# Editing a nanobody against a bacterial DUF4258 protein

The target is a bacterial DUF4258 domain-containing protein, possibly just one domain of it. The binder is a nanobody (VHH), modeled against a site made of strands and neighboring loops and helical residues.

Target sequence: MKIQYSKHALAKIEERKIDKTLIERVLINAELTFYDIVNRTFVGISKVKIQEFETNLVVVYTKSEENFKIVTVYPCKNIEKEIKAKEKNRWIRI

Starting nanobody: QVQLQESGGGLVQAGDSLRLSCTTSGSIFSFFLMGWFRQAPGEEREFGASILRSGSTYYADSVKGRFTISRDNAKNTVYLQMNSLKAEDTAVYYCAALEQDPDTGEIRRFYWGQGTQVTVSS

Co-folded model of the target and the binder:
């Protein structure tokens, strides 16, 4: 498995002090996975702990074979609200 | 280029059933996902139901328990069985398909059908 990070993703990782091993775990075994028909990206979501706080990590990526490119990442505490908003017409559960 | 052709729309009364069909010009196995979206007048197109290549199905809360998505791989066709129809189900129903290279996993393209009108009178 080969993982590349966009410039934007690297900035978000540094800003939020996200451990890249958490991102890798989401890519391997996300609790939920969607396809974003607007951005043409995959969206992986799992519960994680960041700096002692439990949250949900959203990993936005593209994939070809075993090659992944991380487009962005963000923590999301109210993941149910986010999913409900996005599932209406953008995120397709896969 | 893939084409999706919907059929089976029409005018029905509340409580009736209706079955929509969507036939693809290419092999159904080229699609990781096929599904149905709908658009009521003045609203955004919204998700209704999907079926994955694996056979897994997903439904919007508003149709769960009343609608069933299924497929016939030999006919390259996906169906939406709509039971217990309500006035709020009135919409144009669009077939949708997500094309994925089965060898590489790369997403190639997302396709929309032309839509079929479903009108439910009370």
């Amino acid at each position: 498995m080969k993982i590349q990070y966009s410039k934007h993703a690297l900035a978000k990782i540094e800003e939020r002090k996200i451990d890249k091993t958490l991102i890798e775990r989401v890519l391997i075994n996300a609790e939920l996975t969607f396809y974003d028909i607007v951005n043409r990206t995959f969206v992986g979501i799992s519960k994680v702990k960041i700096q002692e706080f439990e949250t949900n990590l959203v990993v936005v990526y593209t994939k070809s074979e075993e090659n992944f490119k991380i487009v962005t990442v963000y923590p999301c505490k109210n993941i149910e609200k986010e999913i409900k908003a996005k599932e209406k017409n953008r995120w397709i559960r896969i | 280029q893939v084409q999706l052709q919907e059929s089976g729309g029409g005018l029905v009364q509340a409580g009736d059933s209706l079955r929509l069909s969507c036939t693809t010009s290419g092999s159904i196995f080229s699609f990781f996902l096929m599904g149905w979206f709908r658009q009521a007048p003045g609203e955004e197109r919204e998700f209704g139901a999907s079926i994955l290549r694996s056979g897994s199905t997903y439904y919007a809360d508003s149709v769960k328990g009343r609608f069933t998505i299924s497929r016939d791989n030999a006919k390259n066709t996906v169906y939406l069985q709509m039971n217990s129809l309500k006035a709020e189900d009135t919409a144009v129903y669009y077939c949708a398909a997500l094309e994925q290279d089965p060898d590489t996993g790369e997403i190639r393209r997302f396709y929309w059908g032309q839509g079929t009108q479903v009108t439910v009178s009370s």

Numbering runs sequentially along each chain rather than following an antibody scheme. The structures here are models, so every effect on binding is a prediction, not a measurement.

At the start, the nanobody's CDRs and framework cover target Y35, I37, F42, I92 and I94, with further contacts at target E65, K88, N89 and R93. Each step edits the binder and is compared with the reference, meaning the best design so far.

## Step 1: Positions 32 and 33

Here F to G at position 32 with L to R at position 33 sharply lowers predicted binding. In the reference, these CDR1 residues rest on target I94 and I92, respectively, but the variant cannot be placed reliably. Removing a ring and putting a charge beside an isoleucine could each spoil hydrophobic packing.

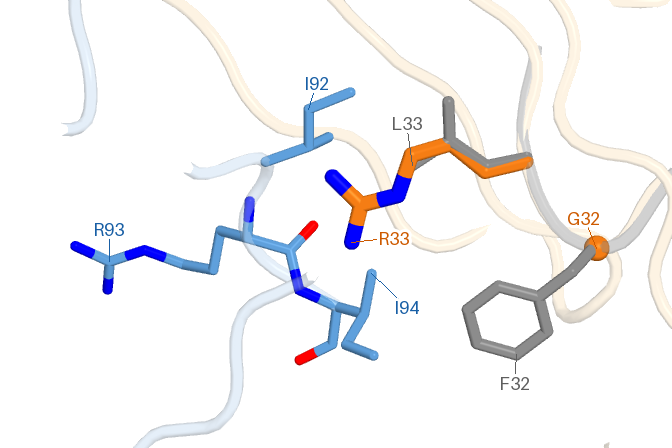
L to R at 33 and F to G at 32, overlaid on the earlier pose near target I92, R93 and I94, with old side chains gray, new ones orange and target residues blue. Dashes in these pictures mark polar contacts in a single prediction; the text follows the consensus of the predictions, so the two can differ.

## Step 2: Positions 29 and 31

On this prediction, F to D at position 29 and F to I at position 31 would make binding stronger. Neither CDR1 position holds a steady contact before or after, although binder T104 gains packing against target S64. The effect may be indirect, through loop shape. This pair becomes the reference.

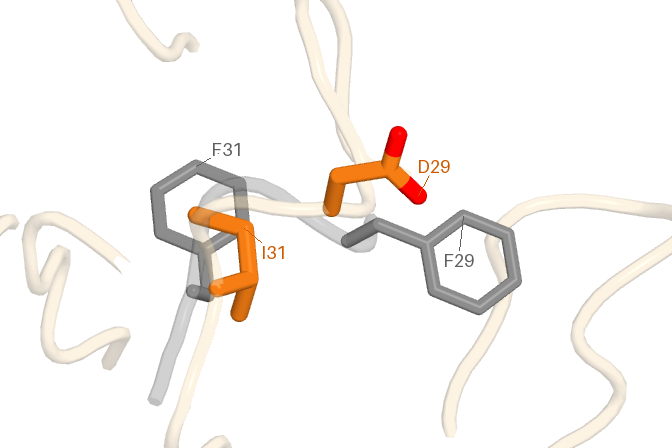
F to D at 29 and F to I at 31, with no target residue near enough to draw.

## Step 3: Positions 58, 109 and 110

Given Y to R at position 58, R to G at position 109 and F to V at position 110, the nanobody is predicted to bind worse. In CDR2, R58 still lies against target R93, but now brings like charges together. In CDR3, V110 trades the ring's contacts with target I37 and I92 for target R40, which G109 also grazes. Binder E46 loses target K88. Repulsion and lost packing are both plausible causes.

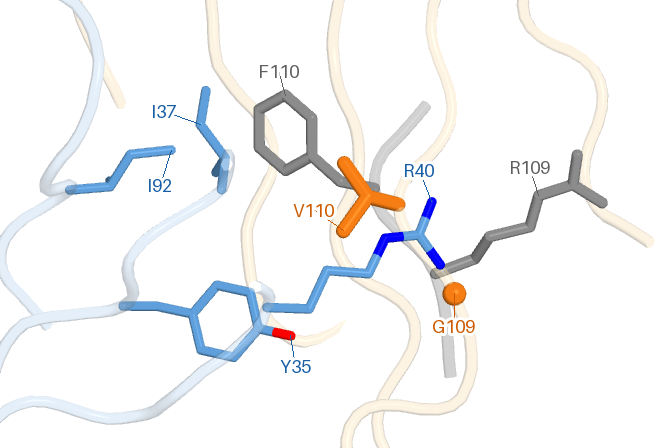
F to V at 110 and R to G at 109, with target Y35, I37, R40 and I92.

## Step 4: Positions 28, 32 and 108

Here I to T at position 28, F to L at position 32 and R to K at position 108 raise predicted binding. Leucine covers target I94 as phenylalanine did, while positions 28 and 108 still have no steady partner. The contacts don't reveal which edit helps, and all three carry forward.

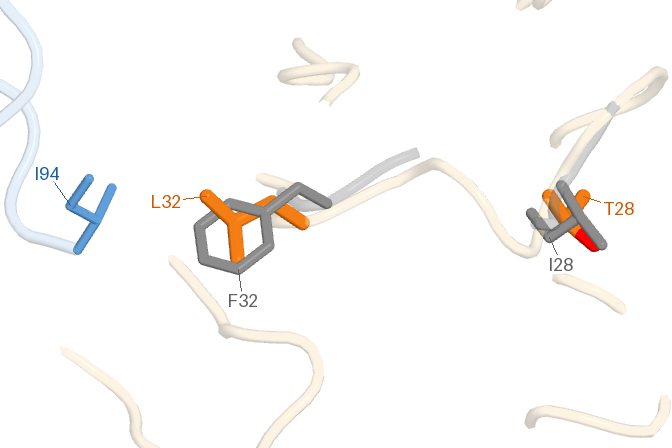
F to L at 32 and I to T at 28, with target I94.

## Step 5: Position 109

On this prediction, R to G at position 109 would strengthen binding. Neither residue touches the target consistently, but binder E106 now packs against target S64. Glycine's flexibility may let CDR3 settle better. The edit joins the reference, showing that one member of a losing combination, as in step 3, can help alone.

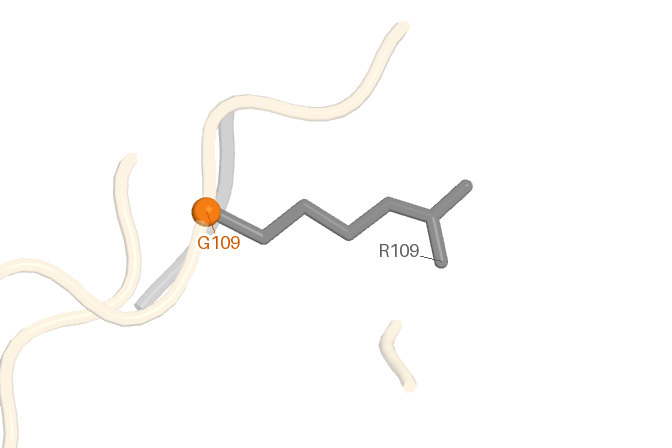
R to G at 109, with no target residue within drawing range.

## Step 6: Position 110

With F to T at position 110, the nanobody is expected to bind worse. The ring packs against target I37, whereas threonine only brushes target Y35 and I37. A small, polar side chain probably covers this hydrophobic spot poorly.

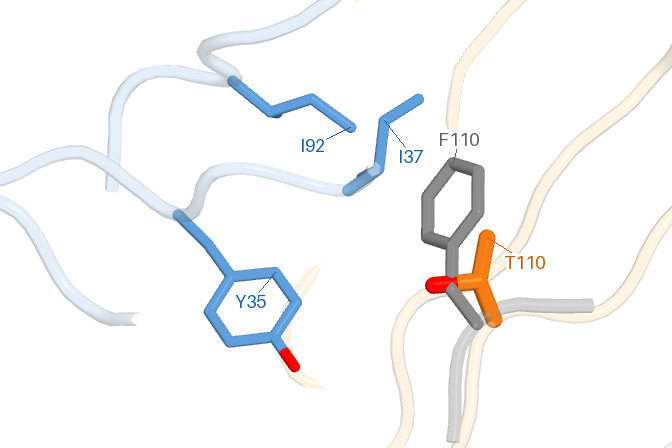
F to T at 110, with target Y35, I37 and I92.

## Step 7: Positions 58, 98 and 107

Here Y to R at position 58, L to F at position 98 and I to K at position 107 lower predicted binding. R58 forms a salt bridge with target E87 but sits near the positive target R93. In CDR3, F98 reaches beyond target Y35 to F42 and I94. K107 keeps isoleucine's packing on target Y35 and F42 and adds a hydrogen bond to that tyrosine.

Meanwhile, binder T104 swaps its backbone hydrogen bond with target E65 for one with target K63. The added contacts may not repay the awkwardly placed charges or the altered backbone pairing.

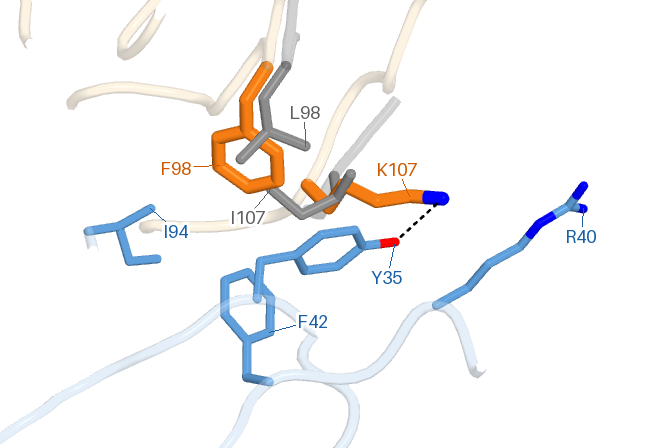
I to K at 107 and L to F at 98, with target Y35, R40, F42 and I94.

## Step 8: Positions 32 and 110

On this prediction, L to F at position 32 and F to P at position 110 would weaken binding. The positions keep their respective partners, target I94 and I37. However, binder L98 shifts from target Y35 to I92, and binder G109 makes a backbone hydrogen bond to target R40. Proline may be reshaping CDR3, though it isn't tested alone.

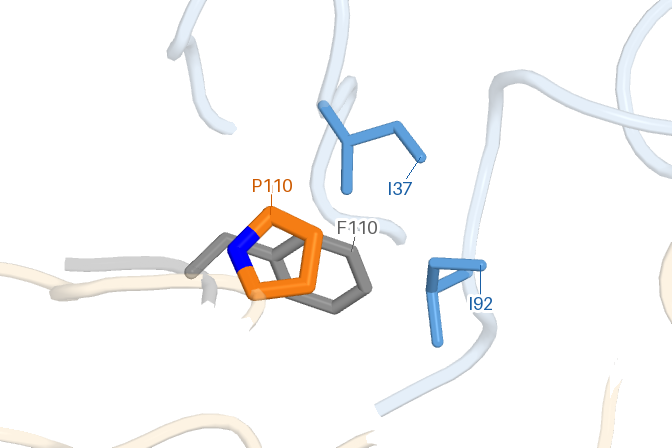
F to P at 110, with target I37 and I92.

## Step 9: Positions 102 and 109

Given P to L at position 102 and G to D at position 109, the nanobody is predicted to bind much worse. Position 102 still lacks a steady contact, D109 just skims target Y35 and R40, and the binder adopts a different pose. Proline and glycine both influence backbone shape, so either replacement could disturb CDR3.

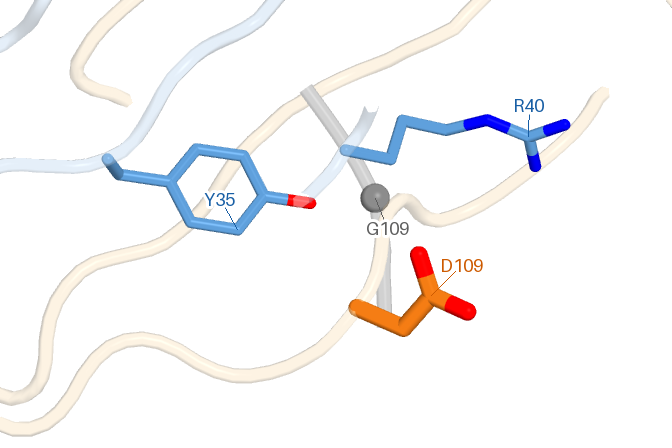
G to D at 109, with target Y35 and R40.

## Step 10: Positions 52, 98 and 104

Here L to Y at position 52, L to Y at position 98 and T to H at position 104 greatly reduce predicted binding. In the reference, L52 in CDR2 meets target I94, L98 meets target Y35, and T104 lies along target S64 and E65. The variant has no dependable binding orientation, perhaps because the bulkier rings crowd the interface.

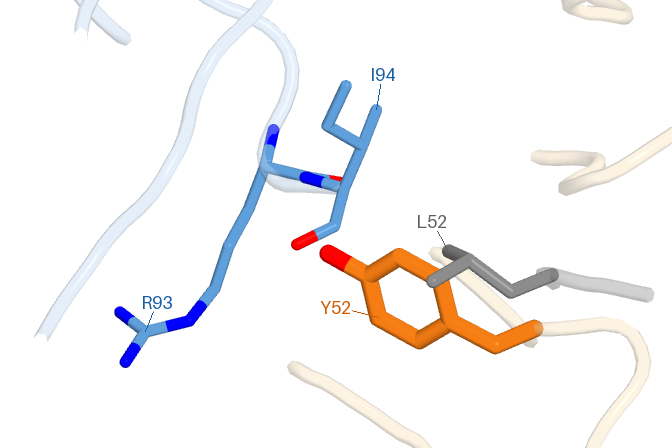
L to Y at 52, with target R93 and I94.

## Step 11: Position 110

On this prediction, F to V at position 110 would make binding weaker. Valine still contacts target I37, but offers less surface than the ring. Together with the threonine result, this suggests that size matters here and hydrophobicity alone isn't enough.

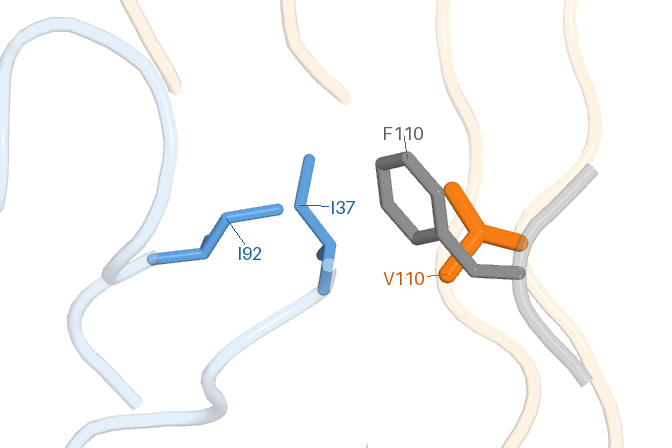
F to V at 110, with target I37 and I92.

## Step 12: Positions 32 and 58

With L to F at position 32 and Y to N at position 58, the nanobody is expected to bind worse. Contacts with target I94 and R93 persist, and N58 adds a hydrogen bond to target E87. Tyrosine's broad face may suit the arginine better, but the position 32 edit could also be responsible.

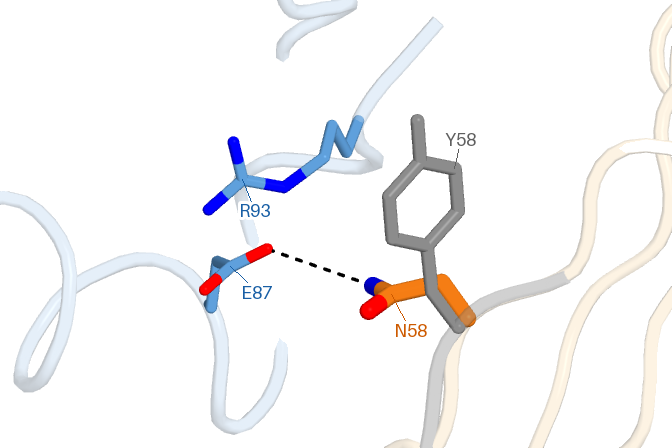
Y to N at 58, with target E87 and R93.

## Step 13: Position 98

Here L to V at position 98 cuts predicted binding sharply. Leucine's packing against target Y35 disappears, leaving only a glancing touch on target I92. Valine is probably too short to reach the tyrosine.

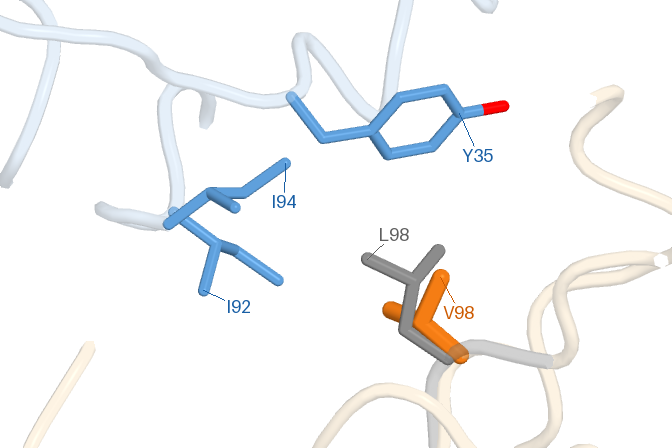
L to V at 98, with target Y35, I92 and I94.

## Step 14: Position 98

On this prediction, L to Q at position 98 would make binding far weaker. Where leucine sits against target Y35, glutamine yields no trustworthy complex at all. It has enough length, but its polar amide likely suits this hydrophobic surface poorly.

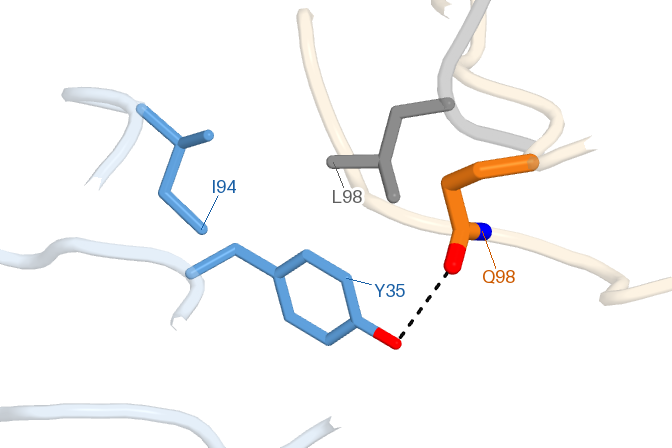
L to Q at 98, with target Y35 and I94.

## Step 15: Positions 32 and 33

Given L to M at position 32 and L to V at position 33, the nanobody is predicted to bind worse. M32 loses steady contact with target I94, while the smaller V33 stays on target I92. Both edits are conservative, yet either could loosen the fit of CDR1.

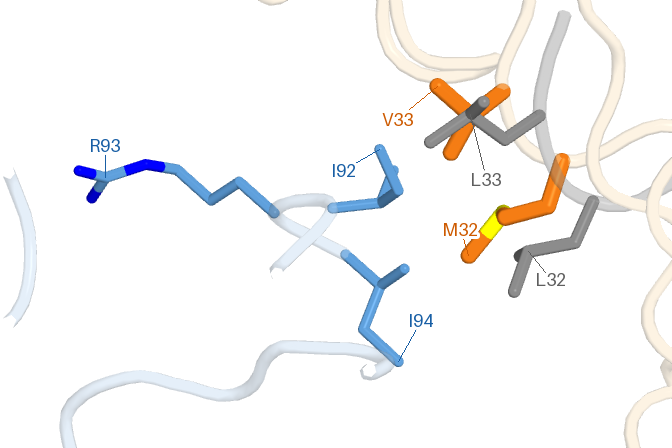
L to V at 33 and L to M at 32, with target I92, R93 and I94.

## Step 16: Positions 58, 105 and 107

Here Y to Q at position 58, G to W at position 105 and I to M at position 107 lower predicted binding. Q58 retains target R93, and M107 retains target Y35 and F42. Despite its bulk, W105 only grazes target F42 and K63, as glycine does. These unchanged partners don't explain the loss.

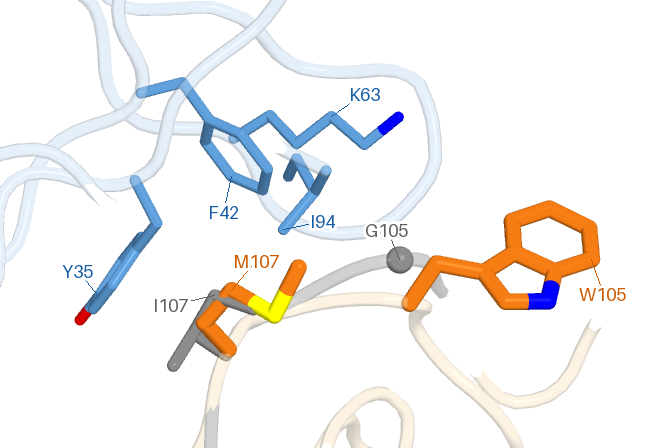
I to M at 107 and G to W at 105, with target Y35, F42, K63 and I94.

## What this target wants from a binder

The best design comes from step 5 and is predicted to bind far better than the start, with a confidently modeled interface. It carries I to T at 28, F to D at 29, F to I at 31, F to L at 32, R to K at 108 and R to G at 109.

Final nanobody: QVQLQESGGGLVQAGDSLRLSCTTSGSTDSILLMGWFRQAPGEEREFGASILRSGSTYYADSVKGRFTISRDNAKNTVYLQMNSLKAEDTAVYYCAALEQDPDTGEIKGFYWGQGTQVTVSS

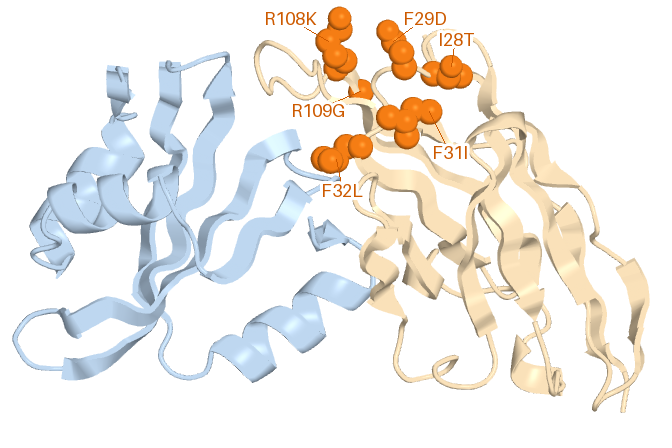
The final complex, with the target pale blue, the binder pale orange and side chains that differ from the start as orange spheres.

The predictions favor well-fitted hydrophobic side chains, most clearly binder L98 against target Y35 and a large ring, F110, against target I37. They also favor keeping binder L32 and L52 on target I94, L33 on target I92, I107 on target Y35 and F42, and Y58 on target R93, although those positions change only in combinations.

The framework contributes too, though it is never edited. Binder F37 and W112 cover target I92 and I37, respectively, E44 hydrogen-bonds to target N89, and E46 and the F47 backbone engage target K88.

Residues without steady contacts also appear to matter, especially glycine at binder position 109. It accompanies a CDR3 arrangement in which T104 and E106 rest on target S64 and T104 pairs backbones with target E65. The predictions argue against shorter or polar replacements at binder positions 98 and 110 and, more tentatively, against positive charge beside target R93 or trading existing packing for an extra polar contact.